Student: What is the starting design, and how does it sit on its target?

The target is a response regulator receiver protein from Caballeronia, possibly just one domain of it: MCVANKCQRWTSRDVFIGRRKPRILVVDDYIDAATAVAAYLQIEGATVKTANGCFEALRVVANWVPDVILLDIMMPEHDGFFTARALRRLSKDGFAIIAYTANDQDFVRSNGDAALFDGYCQKAISPTYLLGLMERLYSREAT

The starting design is a 73-residue minibinder: MSKKEKKIEKEIKEILDEFEDEIRKQEKHAMKKDEKKDGSKSKGSIEEILDRFIDRLVKLIKEIRELRKEEDD

In silico complex, binder last:
């Protein structure tokens, strides 16, 4: 229950990846932090790209289809809610968006745009919980 | 890598650059002037800019994804 408050799936969206490596986009204005979680996820078998904000995220998605977007909420110019809205306008159904942030779940969920997200994971916990959340989003046929 | 694919990627980049520039101009305008949309207006004009550019981007993104599918026999 304490872990569920810090890392939780919000929707029933599945992302079909079959047998390929998952493609993950990390969006965070603190590029050193984004690079660190990207390295962890790459070691765990994902293909990962990073973006330092809304516009770079849009540029990446225009040319590369992620399965999951890890999106920080507190970004200085265009926050995660704005960025999620922009990403959903590019593609309604192609990817899951997870709020990956230092903010509490209640803060994110109380915002009117929370419906844009498929899950939430707090940055301050072990990244194995983030990995587990993402694994529950994937659809791989072999089940 | 086809020349057509490279041209579409260039068009996407150019549209995104124009889009970014338009949003930055609108942000500067909104910070200095709220006279036409007084009160708590903040990001509504930016969402209108998103709408103007999204249809152009979606079309190009679909074209380049289709090209990549054809090569991914």
């Amino acid at each position: 229950m304490c872990v569920a408050n810090k890392c939780q799936r919000w929707t029933s969206r599945d992302v079909f990846i079959g047998r390929r490596k998952p493609r993950i986009l990390v969006v965070d204005d603190y590029i050193d932090a984004a690079t660190a979680v990207a390295a962890y996820l790459q070691i765990e078998g994902a293909t990962v790209k990073t973006a330092n904000g809304c516009f770079e995220a849009l540029r990446v998605v225009a040319n590369w289809v992620p399965d999951v977007i890890l999106l920080d909420i507190m970004m200085p110019e265009h926050d995660g809610f704005f960025t999620a809205r922009a990403l959903r306008r590019l593609s309604k159904d192609g990817f899951a968006i997870i709020a990956y942030t230092a903010n509490d779940q209640d803060f994110v969920r109380s915002n009117g745009d929370a419906a844009l997200f498929d899950g939430y994971c707090q940055k301050a916990i072990s990244p194995t919980y983030l990995l587990g959340l993402m694994e529950r989003l994937y659809s791989r046929e072999a089940t | 890598m086809s020349k057509k694919e490279k041209k579409i990627e260039k068009e996407i980049k150019e549209i995104l650059d124009e889009f970014e520039d338009e949003i930055r101009k609108q942000e500067k305008h909104a910070m200095k002037k709220d006279e036409k949309k007084d009160g708590s207006k903040s990001k509504g004009s930016i969402e209108e800019i998103l709408d103007r550019f999204i249809d152009r981007l979606v079309k190009l993104i679909k074209e380049i994804r289709e090209l990549r599918k054809e090569e991914d026999d």

Tutor: It has two main helices and no reliably predicted position on the target. Every structure here is a model, and every statement about binding is a prediction drawn from the modeled interface, not a measurement. We compare each trial with the template, meaning the best design so far.

Student: The first trial is E9I+V58A, one change in each binder helix. What happens?

Tutor: Predicted affinity stays about the same. Position 9 trades a charge for a hydrophobic branch and position 58 shrinks, but the binder still has no settled placement. Neither change is kept.

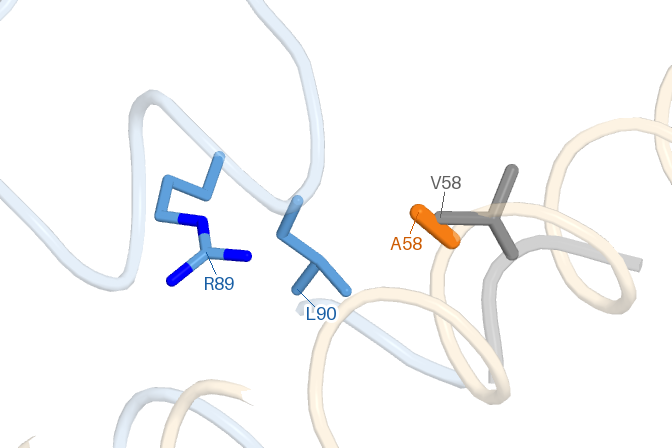
V58A near the target's Arg89 and Leu90, with the old side chain in gray, the new one in orange and target residues in blue. In every panel, a dashed line is a polar contact in that particular model; the text counts only contacts that most of the models share.

Student: What about E27D+I61V?

Tutor: There is no real change in predicted affinity. Each side chain loses one carbon while keeping its character, and the docking remains uncertain. The template stays.

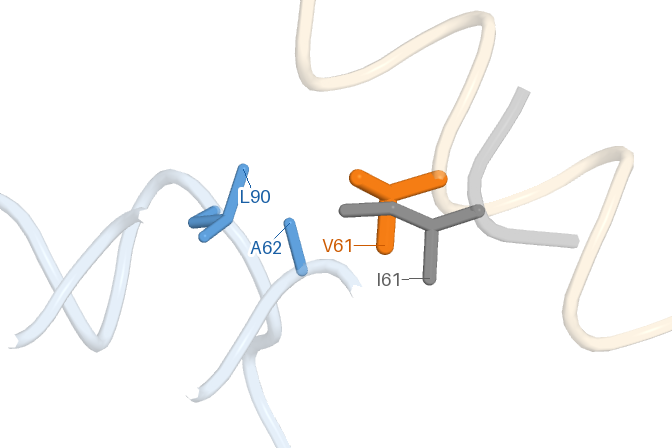
I61V, with the target's Ala62 and Leu90.

Student: And E20Q+L50V?

Tutor: That design is predicted to bind more weakly, so it is dropped. It removes a negative charge from the first helix and shortens a hydrophobic side chain on the second. Without a dependable pose for either design, contacts cannot explain the decrease.

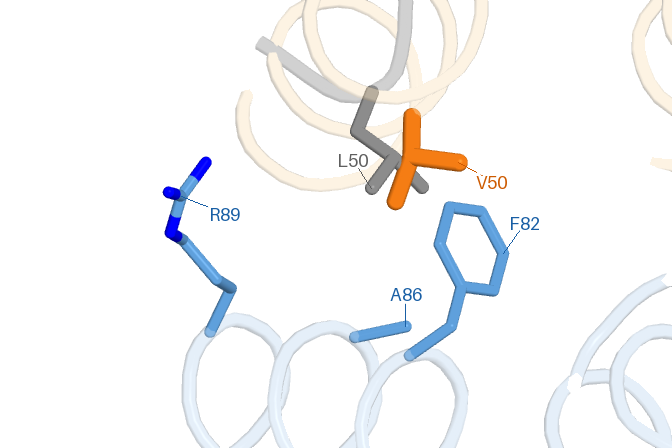
L50V, with the target's Phe82, Ala86 and Arg89.

Student: How does E9D+R24K fare?

Tutor: Predicted affinity is essentially unchanged. Both first-helix changes preserve charge, and no clear interface emerges. We keep the starting design.

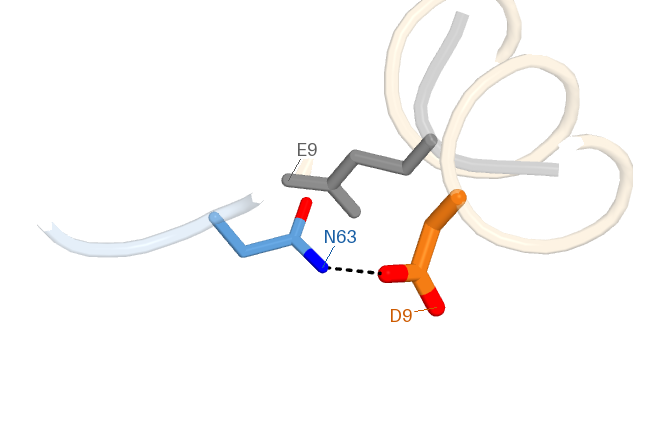
E9D beside the target's Asn63.

Student: Suppose E9D is paired differently, as E9D+E27N?

Tutor: It is predicted to bind about as tightly as the template. Shortening and neutralizing the binder's residue 27 leaves the placement unresolved, and the pair is set aside.

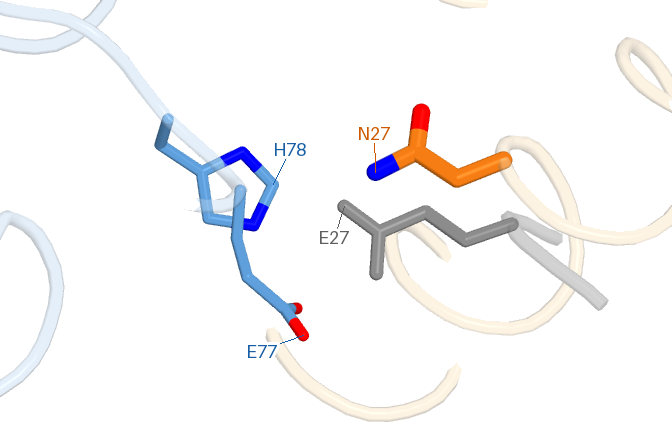
E27N, with the target's Glu77 and His78.

Student: What does D21T do alone?

Tutor: Predicted affinity holds level. One acidic side chain on the first helix becomes small and neutral, with no trustworthy contacts before or after. It is not carried forward.

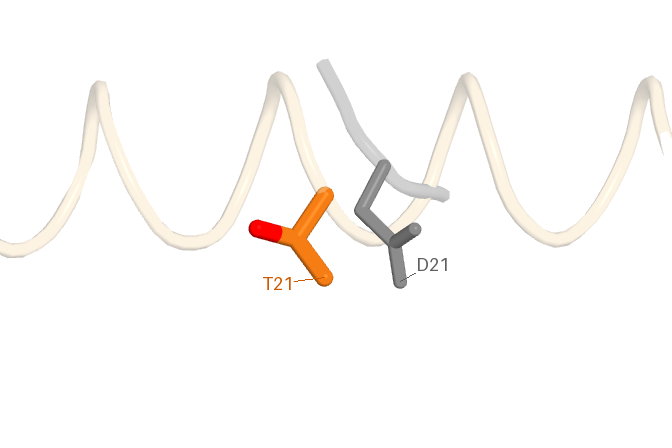
D21T, with no target residue close enough to be drawn.

Student: Next is E5Q+I54M.

Tutor: Predicted affinity increases, and the binder now takes a defined position. Met54, on its second helix, rests against the target's Arg89 and Leu90, while the binder's Gln5 makes no lasting contact. Methionine is flexible and unbranched, so it may fit against leucine and the carbon stem of arginine more easily than isoleucine does. That makes it the likelier contributor, though the two changes are not tested separately. Both enter the template.

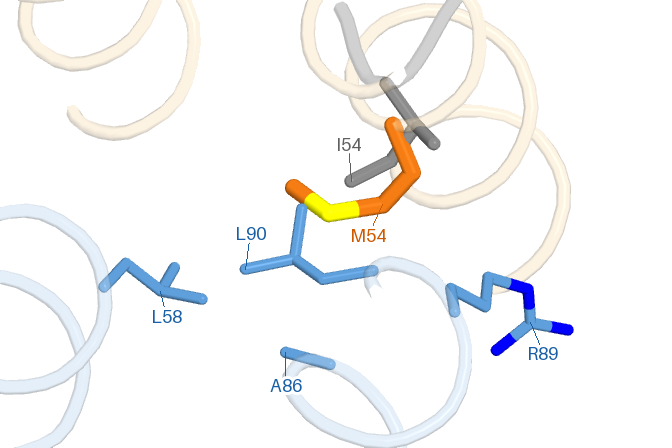
I54M among the target's Leu58, Ala86, Arg89 and Leu90.

Student: From there, what about I12M+E20W?

Tutor: The binder is predicted to bind more weakly, and its placement becomes uncertain again. In the template, its Ile12 only grazes the target's Ala62, and its Glu20 lies against the target's Phe55. Tryptophan might seem a natural partner for that ring, but it is much bulkier and gives up the charge. Either change could be responsible, and both are discarded.

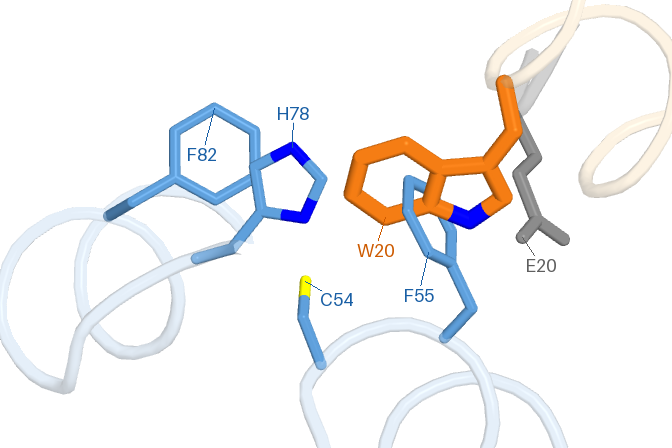
E20W overlaid on the template's pose, with the target's Cys54, Phe55, His78 and Phe82.

Student: And L50W+L57V, both on the second helix?

Tutor: Predicted affinity decreases sharply. The binder's Leu50 sits against the target's Ala86 and Arg89, and its Leu57 against the target's Leu90, but the variant has no reliable pose. Tryptophan may crowd the first spot, while valine shortens the reach at the second and is less favorable in a helix. The template keeps both leucines.

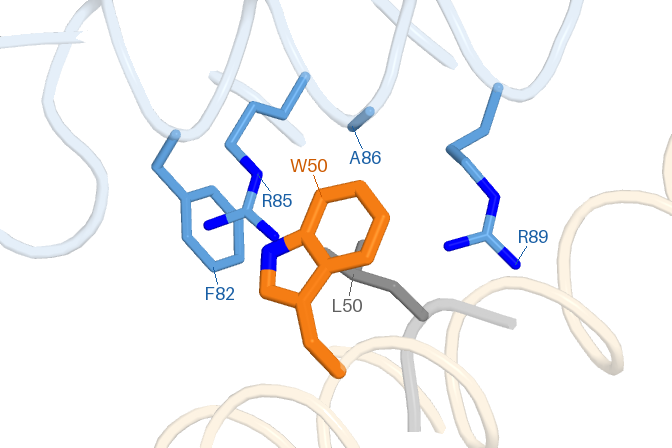
L50W, with the target's Phe82, Arg85, Ala86 and Arg89.

Student: What happens with E27W?

Tutor: This design is predicted to bind more tightly. The binder's Glu27 touches and hydrogen bonds to the target's His78, whereas Trp27 lies against the neighboring Glu77 in the same loop. Replacing an acid near that glutamate with a broad, neutral ring may suit the loop better.

Contacts shift elsewhere too. The binder's Phe19 meets the target's Phe82, its Asp55 forms a salt bridge with the target's Arg89, and its Arg65 hydrogen bonds to the backbone of the target's Val61. Its Leu57 leaves the target's Leu90. Some of the benefit may therefore come from the whole binder settling differently. E27W joins the template.

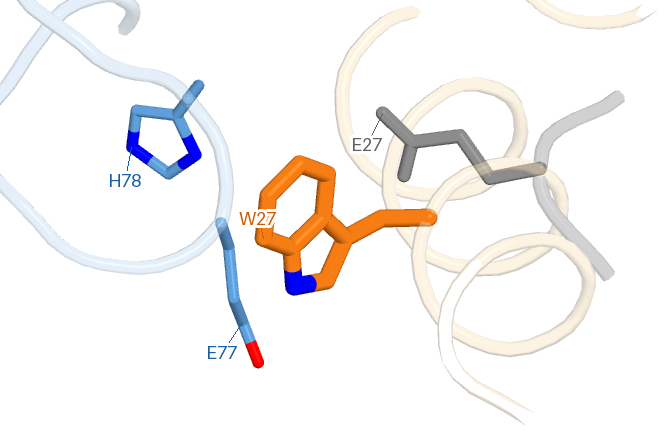
E27W beside the target's Glu77 and His78.

Student: How about two tyrosines, I23Y+I61Y?

Tutor: Predicted affinity increases, and both are kept. On the first helix, Ile23 touches the target's Phe55 and Phe82. Tyr23 retains those contacts, reaches the target's Glu77 and His78, and hydrogen bonds to the Glu77 backbone. On the second helix, Ile61 touches the target's Ala62 and Leu90. Tyr61 adds the target's Val61 and a hydrogen bond to the backbone of the target's Leu58, although the binder's Val58 loses touch with Leu90.

Tyrosine plausibly suits both places because its ring covers hydrophobic surface while its hydroxyl can reach exposed backbone. We cannot say how the gain divides between them.

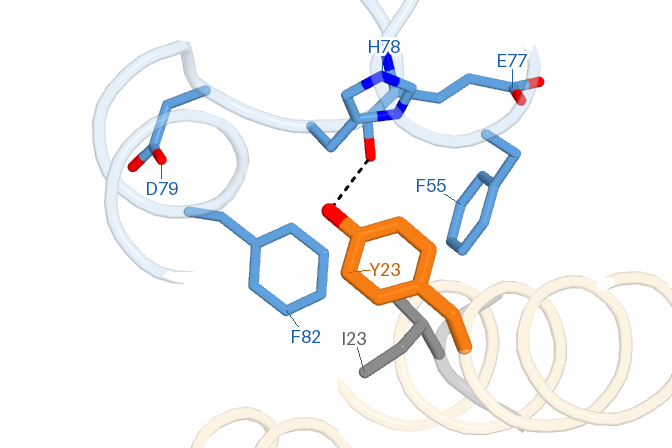
I23Y, with the target's Phe55, Glu77, His78, Asp79 and Phe82.

Student: What about L16V+W27A?

Tutor: Predicted affinity barely moves. On the binder's first helix, Val16 keeps leucine's contacts with the target's Leu58 and Arg59 and adds Phe55, while Ala27 no longer reaches the target's Glu77. At the target's Asn63, the binder gains a contact from Glu9 and loses a hydrogen bond from Arg68. A gain at 16 might offset a loss at 27, or the tryptophan ring may not be essential in this template. Neither change is adopted.

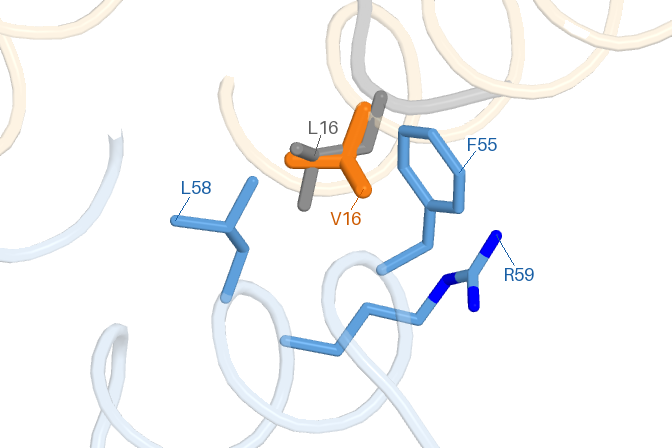
L16V, with the target's Phe55, Leu58 and Arg59.

Student: And E9H+D55Y?

Tutor: It is predicted to bind about as well as the template. The binder's Glu9 only brushes the target's Asn63, whereas His9 hydrogen bonds to it and lies against both it and Ala62. Meanwhile, the binder's Asp55 gives up its salt bridge with the target's Arg89, and Tyr55 finds no steady partner. The two effects may cancel. The template stays as it is.

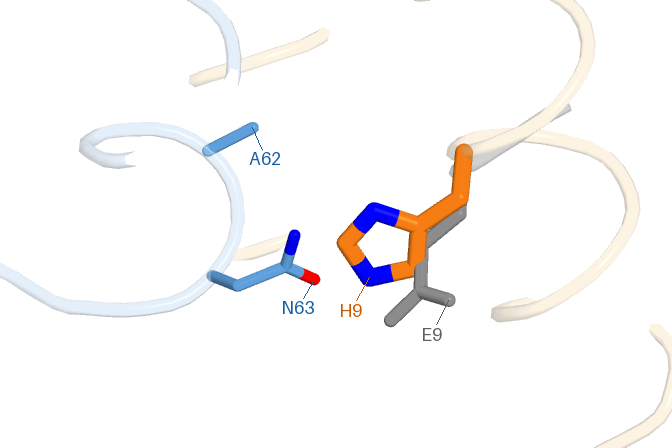
E9H beside the target's Ala62 and Asn63.

Student: What do the neighboring changes F19L+E20D do?

Tutor: The binder is predicted to bind far more weakly, and it loses its defined pose. In the template, its Phe19 contacts the target's Phe55, Leu58 and Phe82, while its Glu20 lies against Phe55 and forms a salt bridge with the target's Arg59. Leucine remains hydrophobic and aspartate remains acidic, but both are smaller. This patch probably depends on shape and reach as well as chemical class, though we cannot tell which loss matters more. Both changes are rejected.

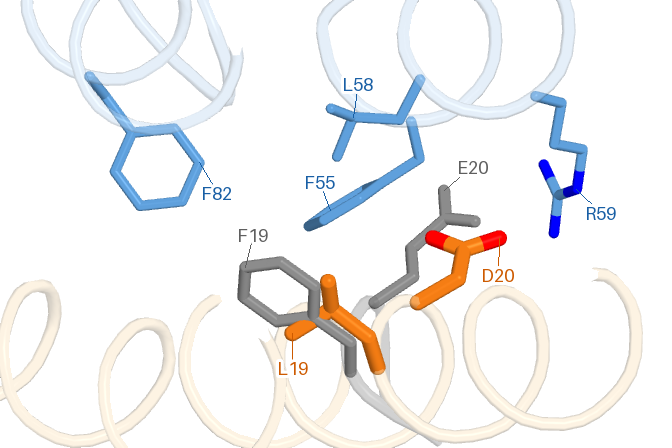
F19L+E20D, with the target's Phe55, Leu58, Arg59 and Phe82.

Student: What about E9I+L16V?

Tutor: Predicted affinity increases. The binder's Ile9 rests against the target's Asn63, which glutamate hardly reaches, and Val16 again adds the target's Phe55 to its contacts with Leu58 and Arg59. Some contacts disappear: the binder's Tyr23 no longer presses against the target's Glu77, its Leu50 leaves the target's Ala86, and its Arg68 loses a hydrogen bond to Asn63.

Compact hydrophobic side chains may seat the first helix more closely. Each change has appeared in an earlier pair with no net effect, so context seems to matter and neither earns sole credit. Both go into the template.

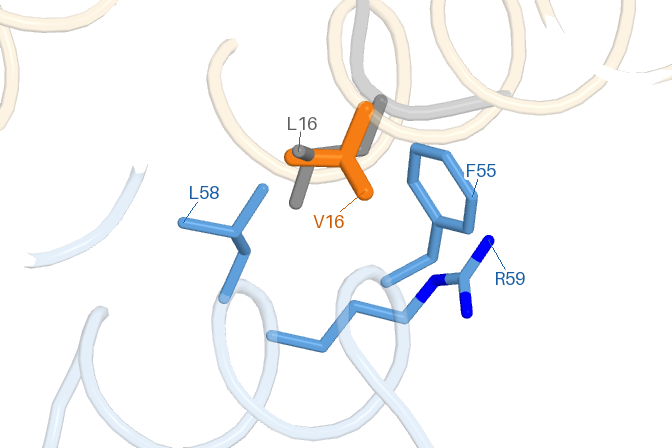
L16V as paired with E9I, with the target's Phe55, Leu58 and Arg59.

Student: How does M54Y+Y61W fare?

Tutor: Predicted affinity decreases greatly. The binder's Met54 touches the target's Leu58, Ala86, Arg89 and Leu90, but Tyr54 retains only Arg89. Trp61 keeps contact with the target's Val61, Ala62 and Leu90 and adds Val65, yet loses the hydrogen bond to the Leu58 backbone. The binder's Asp55 and Val58 also come away from the target's Arg89. The bulkier side chains may keep the second helix from seating properly. Neither is kept.

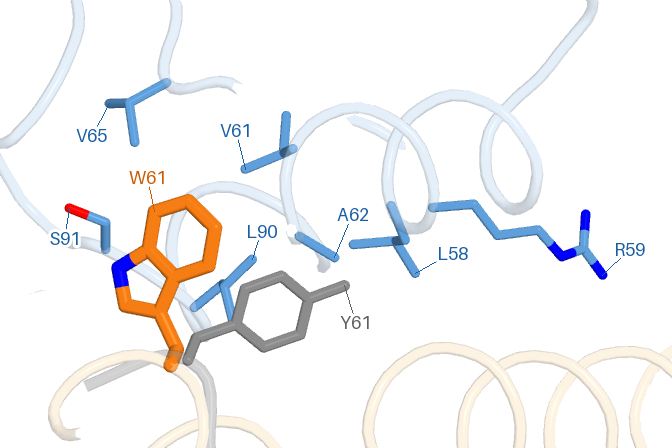
Y61W, with target residues including Leu58, Val61, Ala62, Val65 and Leu90.

Student: Which design is best overall?

Tutor: The template carrying E5Q+E9I+L16V+I23Y+E27W+I54M+I61Y. It is predicted to bind far more tightly than the starting design, with a confidently modeled interface.

Its sequence is: MSKKQKKIIKEIKEIVDEFEDEYRKQWKHAMKKDEKKDGSKSKGSIEEILDRFMDRLVKLYKEIRELRKEEDD

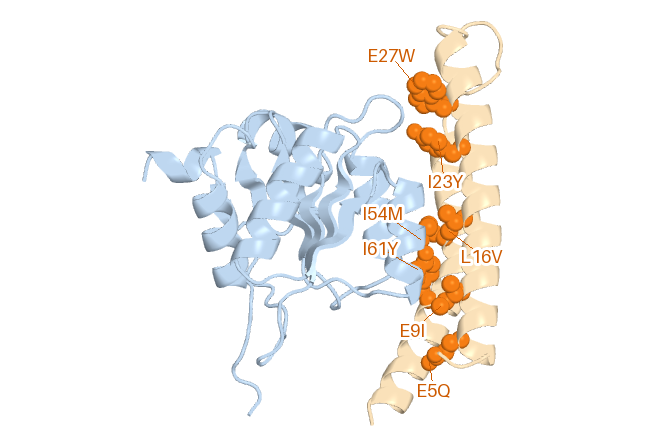
The whole final complex, with the target in pale blue, the binder in pale orange and side chains that differ from the start as orange spheres.

Student: So what does this target want from a binder?

Tutor: The predictions favor two helices covering the hydrophobic surface formed by the target's Phe55, Leu58, Ala62, Phe82, Ala86 and Leu90. On the binder's first helix, that means compact hydrophobic side chains at 9, 12 and 16, phenylalanine at 19 and tyrosine at 23. Tryptophan at 27 lies along the target's Glu77 loop, though the need for its ring is uncertain. On the second helix, the binder's Ile46 and Leu50 meet the target's Phe82, a flexible Met54 spans the middle of the patch, and Tyr61 combines packing with a backbone hydrogen bond.

Around that core, the models favor complementary charges. The binder's Asp17 and Glu20 pair with the target's Arg59, its Asp51 and Asp55 with the target's Arg89, and its Arg24 with the target's Glu77. Its Arg68 hydrogen bonds to the backbone of the target's Asn63.

The predictions argue against shrinking binder positions 19 and 20 together, or putting larger rings at 54 and 61 together. Every trial that replaces Glu20 or Leu50 also lowers predicted affinity, though always alongside another change. The favored rings are those that reach new surface while leaving the neighboring packing largely intact.